# An antibody Fv against an LLM class flavin-dependent oxidoreductase

The target is an LLM class flavin-dependent oxidoreductase, possibly one domain of it: MTWKNEIKSILVKENISMNELNNLMNEYNNKNNTVENLRQKINNETMKYSEILTIANLIGYEVVWKKKEK

The starting Fv, numbered sequentially along each chain: VH: EVQLVESGGGLVQPGGSLRLSCAASEFTLSEHFMSWVRQAPGKGLEWVSVIYNPRGTQYADSVKGRFTISRDNSKNTLYLQMNSLRAEDTGVYYCARLERLVFDYWGQGTLVTVSS VL: DIQMTQSPSSLSASVGDRVTITCQASQDIDKNLNWYQQKPGKAPKLLIFDATKLQTGVPSRFSASGSGTDFTFTISSLQPEDIATYYCHQSYEIPLTFGQGTRLEIK

The predicted pose of the binder on its target:
């Protein structure tokens, strides 16, 4: 569980609004998607993994795969 | 008009460090993605690093772990801290503003020479 | 990483000639292709963005076309001040990458 909860928690912690995130994504991707489209993708968990990695980089985070230990 | 002025270049030995500065005028630097691009003598352009508003960064693989992009919003100034410099880092370093990842304004560049 | 390949590497032409430079991306980049001019001893300058759109203040003799992987840059009537190296650049994804450049000289 779940990239949705992690991203939302980070956005609150960093005081980044959904509108601000949408503006960053549109600037990075050269698109004009609505903030409602982004909100629905996050809430419905329909984002591609590549989009999640993009969000992380834009807000100063990285996503890492940590090998489990016993 | 929009201006970007780089400084801090010079001659340095391999393994040394330099900090480049880029003073921005006629726009607020923190409202834009900003980047460093370099050009080795007689060679093409190579993207080095980007800083996103408000805080993310990314680097070319050739400089990861050695270079750090940052900014000081109170001075409207972009920085590139370059550590562990190598001969292949020699070149002119340009500060550039990004619009939708397109370099719409460039500074005049500052020369970095890494030589024994 | 997306590789950008320009052709030709250099060319020489007369004032008034039509000049064409091509750029090929190693994968589909849609219209995220841009062209820059770098005059000797100067910084690069944006001429064309989004494959076809002229930057403000750029003379209309400059134009470009293409999408996907194949892109073309044209100077309709070469002028003496167009002596420069021209670069294509993909803005589709990080790392941002440039073609190797095309050096243009006047005969």
């Amino acid at each position: 569980m779940t990239w949705k909860n992690e991203i939302k928690s980070i956005l609150v912690k960093e005081n980044i609004s959904m509108n601000e995130l949408n503006n960053l994504m549109n600037e990075y991707n050269n698109k004009n998607n609505t903030v409602e489209n982004l909100r629905q993708k996050i809430n419905n968990e329909t984002m591609k993994y590549s989009e999640i990695l993009t969000i992380a980089n834009l807000i100063g985070y990285e996503v890492v795969w940590k090998k489990k230990e016993k | 008009e929009v201006q970007l002025v780089e400084s801090g270049g010079g001659l340095v030995q391999p393994g040394g460090s330099l900090r480049l500065s880029c003073a921005a005028s006629e726009f607020t630097l923190s409202e834009h993605f900003m980047s460093w691009v370099r050009q080795a003598p007689g060679k093409g352009l190579e993207w080095v690093s980007v800083i996103y508003n408000p805080r993310g960064t990314q680097y070319a693989d050739s400089v990861k772990g050695r270079f750090t992009i940052s900014r000081d919003n109170s001075k409207n100034t972009l920085y590139l801290q370059m550590n562990s410099l190598r001969a292949e880092d020699t070149g002119v370093y340009y500060c550039a503003r990004l619009e939708r990842l397109v370099f719409d304004y460039w500074g005049q560049g500052t020369l970095v020479t890494v030589s024994s | 990483d997306i590789q950008m390949t320009q052709s030709p590497s250099s060319l020489s032409a007369s004032v008034g000639d039509r000049v064409t430079i091509t750029c090929q991306a190693s994968q589909d980049i849609d219209k995220n292709l841009n062209w820059y001019q770098q005059k000797p001893g100067k910084a690069p300058k944006l001429l064309i963005f989004d494959a076809t759109k002229l930057q403000t203040g750029v003379p209309s003799r400059f134009s470009a076309s293409g999408s996907g992987t194949d892109f073309t840059f044209t100077i309709s009537s070469l002028q003496p001040e167009d002596i420069a190296t021209y670069y294509c650049h993909q803005s589709y994804e990080i790392p941002l990458t440039f073609g190797q450049g095309t050096r243009l000289e006047i005969k």

All structures and binding changes here are predicted by computer rather than measured.

## The heavy-chain loops and CDR-L3

Is the design with heavy-chain Phe33Leu, Tyr52Phe and Arg100Ser predicted to bind more strongly than the starting Fv, our reference? Phe33 packs against target Leu24, Glu27, Tyr28 and Leu58, and Tyr52 against target Tyr28, Asn57 and Leu58. Arg100 hydrogen-bonds to target Glu27, Asn30, Lys31 and Asn32.

No, it is predicted to be far weaker, with no reliable docking. Serine probably cannot match arginine's reach, though any of these substitutions could be responsible.

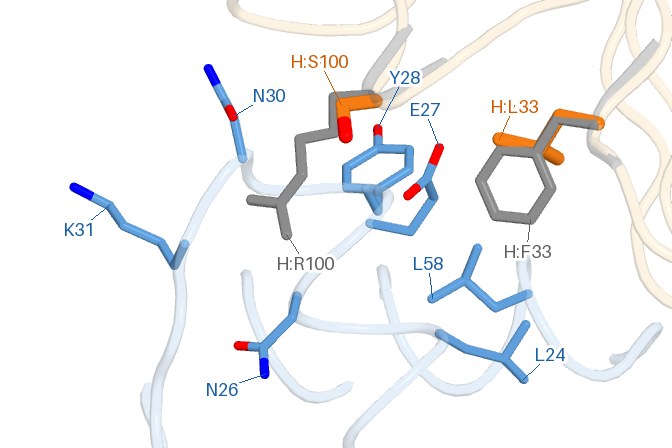
Heavy-chain Arg100Ser and Phe33Leu overlaid on the reference pose near target Leu24, Glu27 and Asn30, with old side chains gray, new ones orange and target residues blue. Here and below, any dashes link polar atoms that lie close in one sampled model; the text goes by what most predictions agree on, which may be fewer bonds.

Does predicted affinity rise or fall with heavy-chain Phe33Leu, Thr57Arg and Arg100His? Phe33 and Arg100 make the contacts just described, while Thr57 only grazes target Asn57.

It falls sharply, and the binding position is uncertain. Histidine, shorter and usually uncharged, may replace arginine poorly.

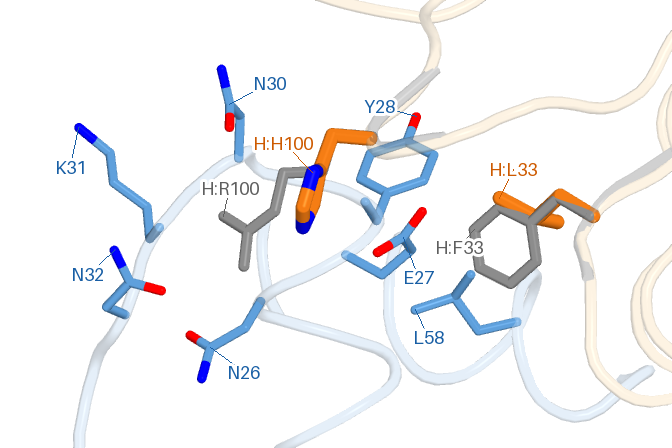
Heavy-chain Arg100His and Phe33Leu overlaid near target Glu27, Tyr28 and Asn30.

Does a design with heavy-chain Thr57Glu and Gln58His plus light-chain Ile94Gly retain less predicted affinity? Thr57 and Gln58 adjoin target Asn57, and Ile94 rests against target Tyr28.

Yes, far less, and no dependable complex emerges. Glycine removes a hydrophobic side chain and may loosen CDR-L3, but its effect is not isolated.

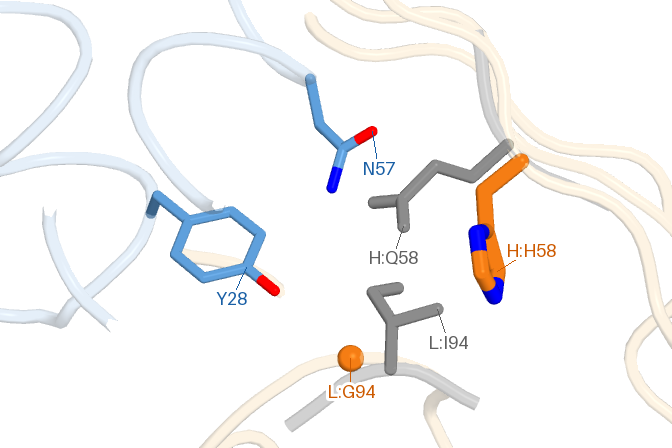
Heavy-chain Gln58His and light-chain Ile94Gly overlaid near target Tyr28 and Asn57.

Is predicted binding up, down or flat after heavy-chain Phe33Thr, Pro54Leu and Leu101Phe? Phe33 lies across target Leu24, Glu27, Tyr28 and Leu58, Pro54 meets only target Leu24, and Leu101 meets target Tyr28.

Up, and this design becomes the reference. Leu54 reaches target Ile16, Glu20, Leu21, Leu24 and Ile59. Phe101 keeps the target Tyr28 contact, while Thr33 just brushes target Leu24 and Glu27. Heavy-chain Tyr52 trades target Asn57 for Leu24. Light-chain Asp50 loses its hydrogen bond to target Asn30, and light-chain Ile94 its packing on target Tyr28. Covering a largely hydrophobic patch with leucine plausibly outweighs these losses, although the substitutions share the credit.

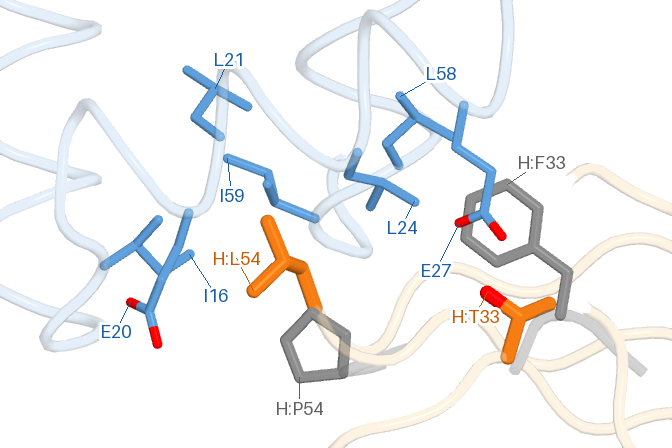
Heavy-chain Pro54Leu and Phe33Thr beside target Ile16, Leu21, Leu24, Glu27 and Ile59.

## CDR-H2 and its neighbors

Is heavy-chain Tyr52Ile predicted to make a better binder? The tyrosine now nestles against target Leu24, Tyr28 and Leu58.

No, a much worse one, which the model cannot place with confidence. Because this substitution stands alone, it suggests that hydrophobicity is not enough here and that tyrosine's particular shape and chemistry matter.

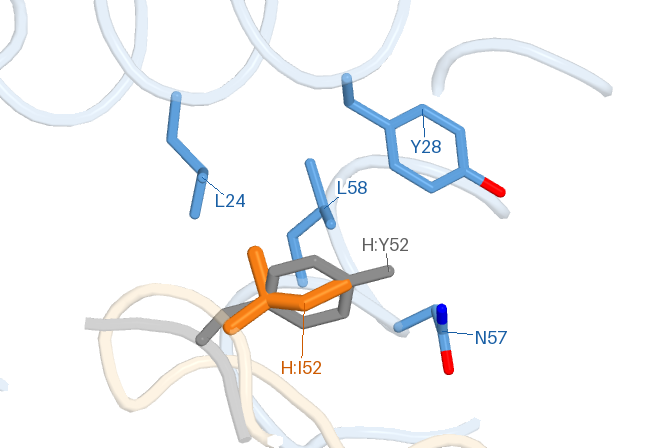
Heavy-chain Tyr52Ile overlaid near target Leu24, Tyr28 and Leu58.

Do heavy-chain Tyr52Leu, Leu54Trp and Arg100His strengthen predicted binding? They replace the ring beside target Tyr28, the leucine on the hydrophobic patch and the arginine bonding around target Asn30.

No, they weaken it greatly, leaving the docking unresolved. Tryptophan may be too bulky, but the other changes could suffice.

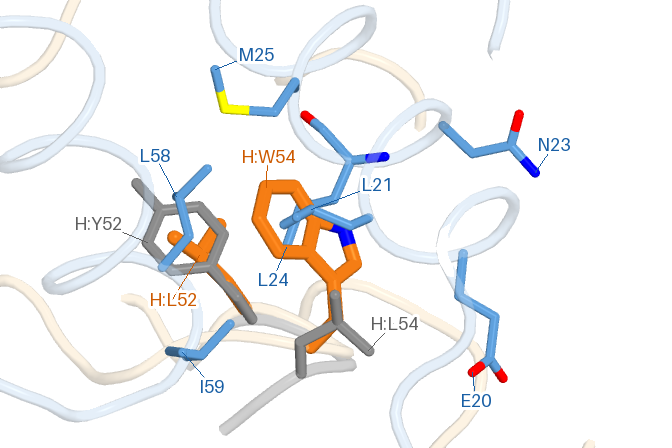
Heavy-chain Leu54Trp and Tyr52Leu overlaid near target Leu21, Leu24 and Leu58.

Is affinity predicted to be gained or lost with heavy-chain Thr33Phe, Leu54Tyr and Arg55Tyr? Thr33 skims target Leu24 and Glu27, Leu54 covers the patch, and Arg55 forms a salt bridge with target Glu14 and hydrogen-bonds to its backbone.

Much is lost, and no trustworthy arrangement appears. Tyrosine cannot supply the salt bridge, and the added rings may crowd the interface.

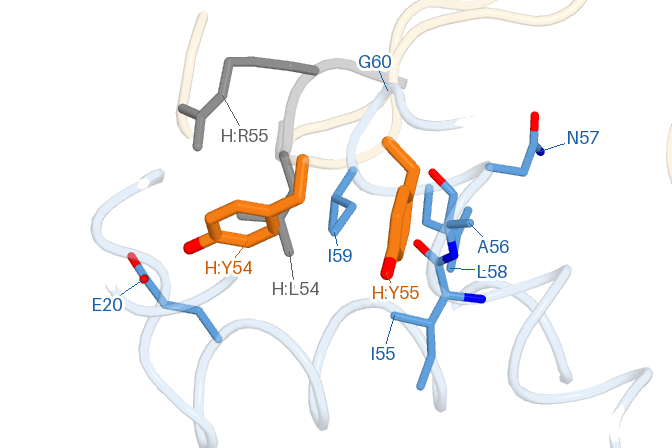
Heavy-chain Leu54Tyr and Arg55Tyr overlaid near target Glu20, Leu58 and Ile59.

Is less affinity expected after heavy-chain Tyr52Leu, Leu54Asp and Glu99Leu? Tyr52 and Leu54 flank target Leu24, while Glu99 sits near the likewise negative target Glu27.

Yes, much less, with the placement in doubt. Aspartate would bring charge to a hydrophobic patch near target Glu20, which, together with losing Tyr52, could swamp any relief from removing Glu99.

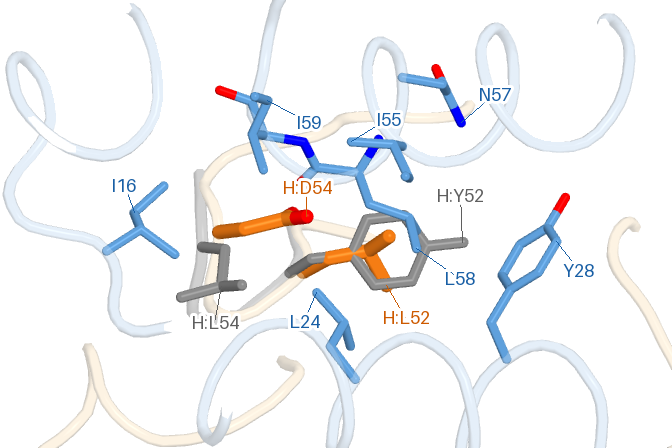
Heavy-chain Leu54Asp and Tyr52Leu overlaid near target Ile16, Leu24 and Tyr28.

Which way does predicted binding move after heavy-chain Thr33Phe, Tyr52His and Arg100Gly? Thr33 makes only light contact, Tyr52 packs by target Tyr28, and Arg100 bonds to target Glu27, Asn30, Lys31 and Asn32.

Far down, without a credible complex. Restoring the original phenylalanine apparently cannot offset a smaller ring at 52 and no side chain at 100.

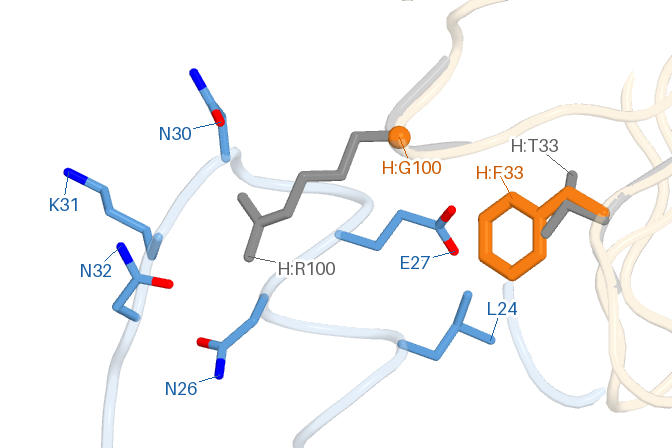
Heavy-chain Arg100Gly and Thr33Phe overlaid near target Leu24, Glu27 and Asn30.

## The light-chain edge and the heavy-chain contacts

Is light-chain Asn32Lys predicted to give the better binder? This CDR-L1 asparagine hydrogen-bonds to target Asn30.

Yes, and it joins the reference. Lysine packs against target Asn30 instead, while light-chain Tyr92 gains both packing and a backbone hydrogen bond with that residue. The long, flexible side chain may let this target loop settle more closely against the light chain.

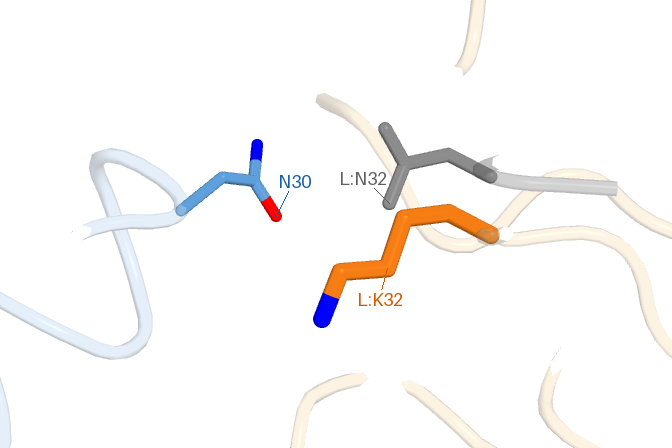
Light-chain Asn32Lys beside target Asn30.

Is the design with heavy-chain Leu54Val and Arg100Leu plus light-chain Ser91Pro a stronger predicted binder? Leu54 spans the patch, Arg100 packs against target Glu27 and bonds to it through its own backbone, and Ser91 grazes target Asn30.

No, it is far weaker in the model, and its docking is unclear. Valine has less reach, leucine lacks arginine's charge, and proline may distort CDR-L3.

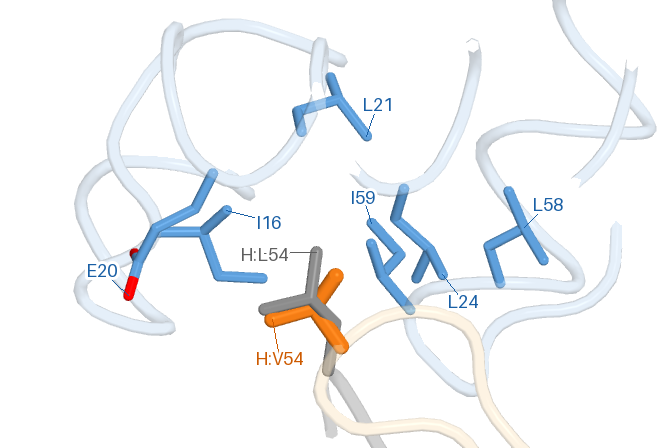
Heavy-chain Leu54Val overlaid near target Ile16, Leu21, Leu24 and Ile59.

Do heavy-chain Tyr52Phe and Leu54Tyr with light-chain Ile94Lys raise or lower predicted affinity? Tyr52 and Leu54 both press on target Leu24, and Ile94 now only brushes target Tyr28.

They lower it steeply, and no convincing pose results. Phenylalanine keeps the ring at 52, but the accompanying changes hide whether the missing hydroxyl matters.

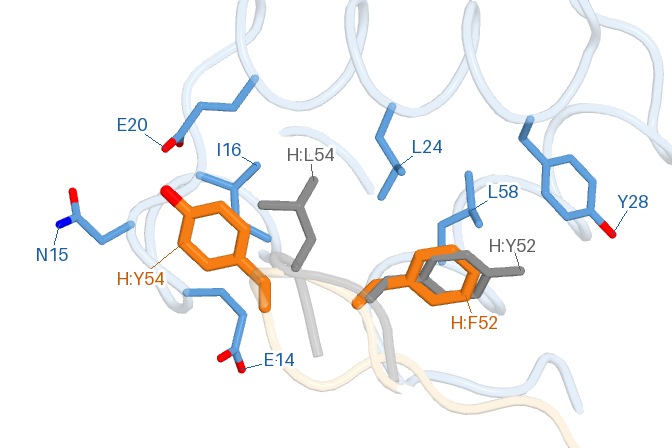
Heavy-chain Leu54Tyr and Tyr52Phe overlaid near target Ile16, Leu24 and Tyr28.

Does less predicted affinity remain after heavy-chain Leu54Thr and Arg100Asn plus light-chain Tyr92Gln? These positions meet the target's hydrophobic patch, Glu27 and Asn30, respectively.

Yes, far less, and the interface cannot be reliably modelled. Smaller polar side chains probably give up packing at each site.

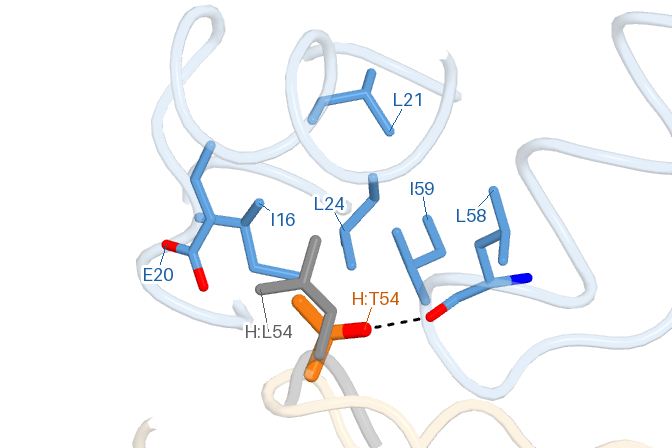
Heavy-chain Leu54Thr near target Ile16, Leu21, Leu24 and Ile59.

Does predicted binding climb, drop or hold after heavy-chain Tyr52Met, Leu54Phe and Gly56Tyr? Tyr52 and Leu54 provide hydrophobic packing, and Gly56 forms a backbone-to-backbone hydrogen bond with target Leu58.

It drops a long way, and the antibody shifts. Met52 only skims target Leu24 and Leu58, Phe54 keeps just target Ile16 and Leu24, and Tyr56 loses the backbone bond. Heavy-chain Arg100 picks up packing on target Asn30 as light-chain Tyr92 lets go. Added bulk may prevent CDR-H2 from approaching closely.

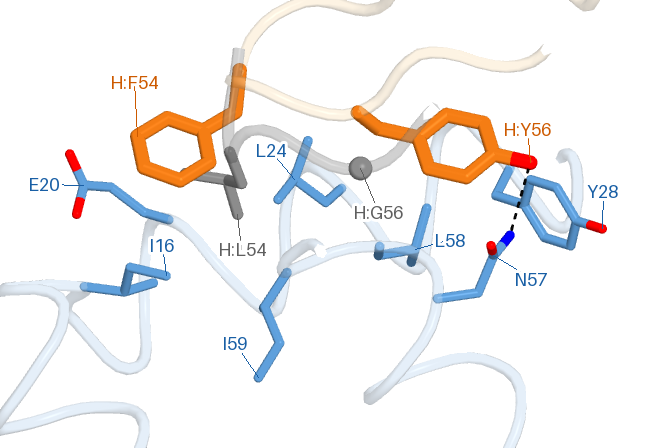
Heavy-chain Leu54Phe and Gly56Tyr near target Ile16, Leu24 and Leu58.

Is light-chain Ser91Met predicted to improve on the reference? The serine makes only glancing contact with target Asn30.

No, it is predicted to be far worse. Methionine makes similarly faint contact, and light-chain Tyr92 stops packing on target Asn30. Crowding within the antibody is possible, but the contacts do not explain so large a loss.

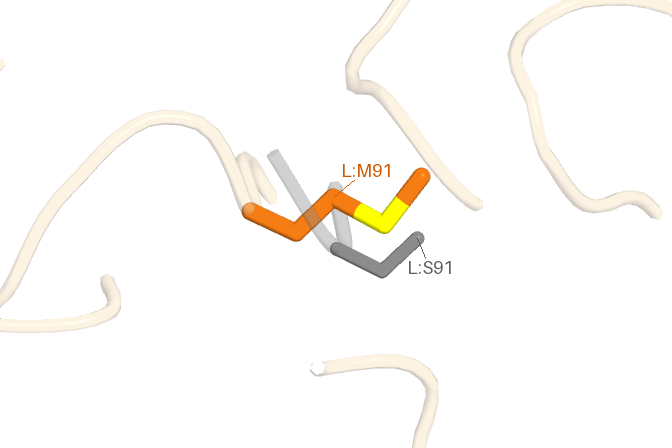
Light-chain Ser91Met, with no target residue near enough to be drawn.

Do heavy-chain Glu31Lys, Asn53Ser and Glu99Tyr strengthen predicted binding? Glu31 has no steady target contact, Asn53 grazes target Leu24, and Glu99 faces the like charge of target Glu27.

Yes, and this design becomes the reference. Tyr99 packs against target Glu27, and heavy-chain Thr33 now hydrogen-bonds to it. Heavy-chain Arg100 gains packing and a hydrogen bond at target Asn30, displacing the contacts of light-chain Tyr92. Lys31 and Ser53 remain peripheral. Replacing repulsion with packing is the likeliest explanation, though no design isolates it.

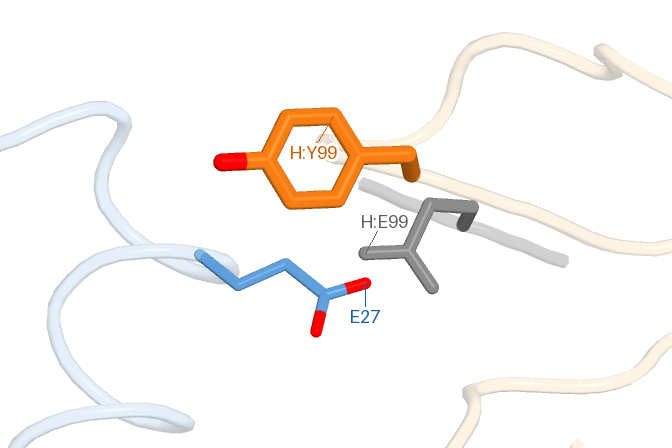
Heavy-chain Glu99Tyr beside target Glu27.

## What the target wants

The best design carries heavy-chain Glu31Lys, Phe33Thr, Asn53Ser, Pro54Leu, Glu99Tyr and Leu101Phe with light-chain Asn32Lys. It is predicted to bind far better than the start, through a confidently modelled interface.

Its sequence: VH: EVQLVESGGGLVQPGGSLRLSCAASEFTLSKHTMSWVRQAPGKGLEWVSVIYSLRGTQYADSVKGRFTISRDNSKNTLYLQMNSLRAEDTGVYYCARLYRFVFDYWGQGTLVTVSS VL: DIQMTQSPSSLSASVGDRVTITCQASQDIDKKLNWYQQKPGKAPKLLIFDATKLQTGVPSRFSASGSGTDFTFTISSLQPEDIATYYCHQSYEIPLTFGQGTRLEIK

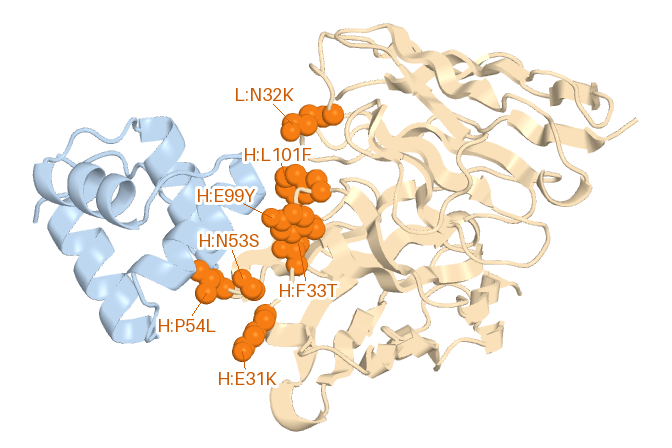
The final complex, with the target pale blue, the binder pale orange and side chains that differ from the start as orange spheres.

In heavy-chain CDR-H2, the predictions favor tyrosine at 52 against target Leu24, Tyr28 and Leu58, and leucine at 54 on the neighboring hydrophobic patch. Around them, Arg55 pairs with target Glu14, Gly56 bonds backbone to backbone with target Leu58, and Gln58 bonds to target Asn57.

Near target Glu27, they favor a small hydrogen-bonding residue at heavy-chain 33 and a neutral ring rather than an acid at 99. Heavy-chain Arg100 reaches the target loop from Asn30 to Asn32, heavy-chain Phe101 meets target Tyr28, and light-chain Lys32 packs against target Asn30.

The clearest substitutions to avoid are heavy-chain Tyr52Ile and light-chain Ser91Met, each strongly unfavorable alone. Every design replacing heavy-chain Leu54 or Arg100 is also predicted to be far worse, though always with other substitutions present.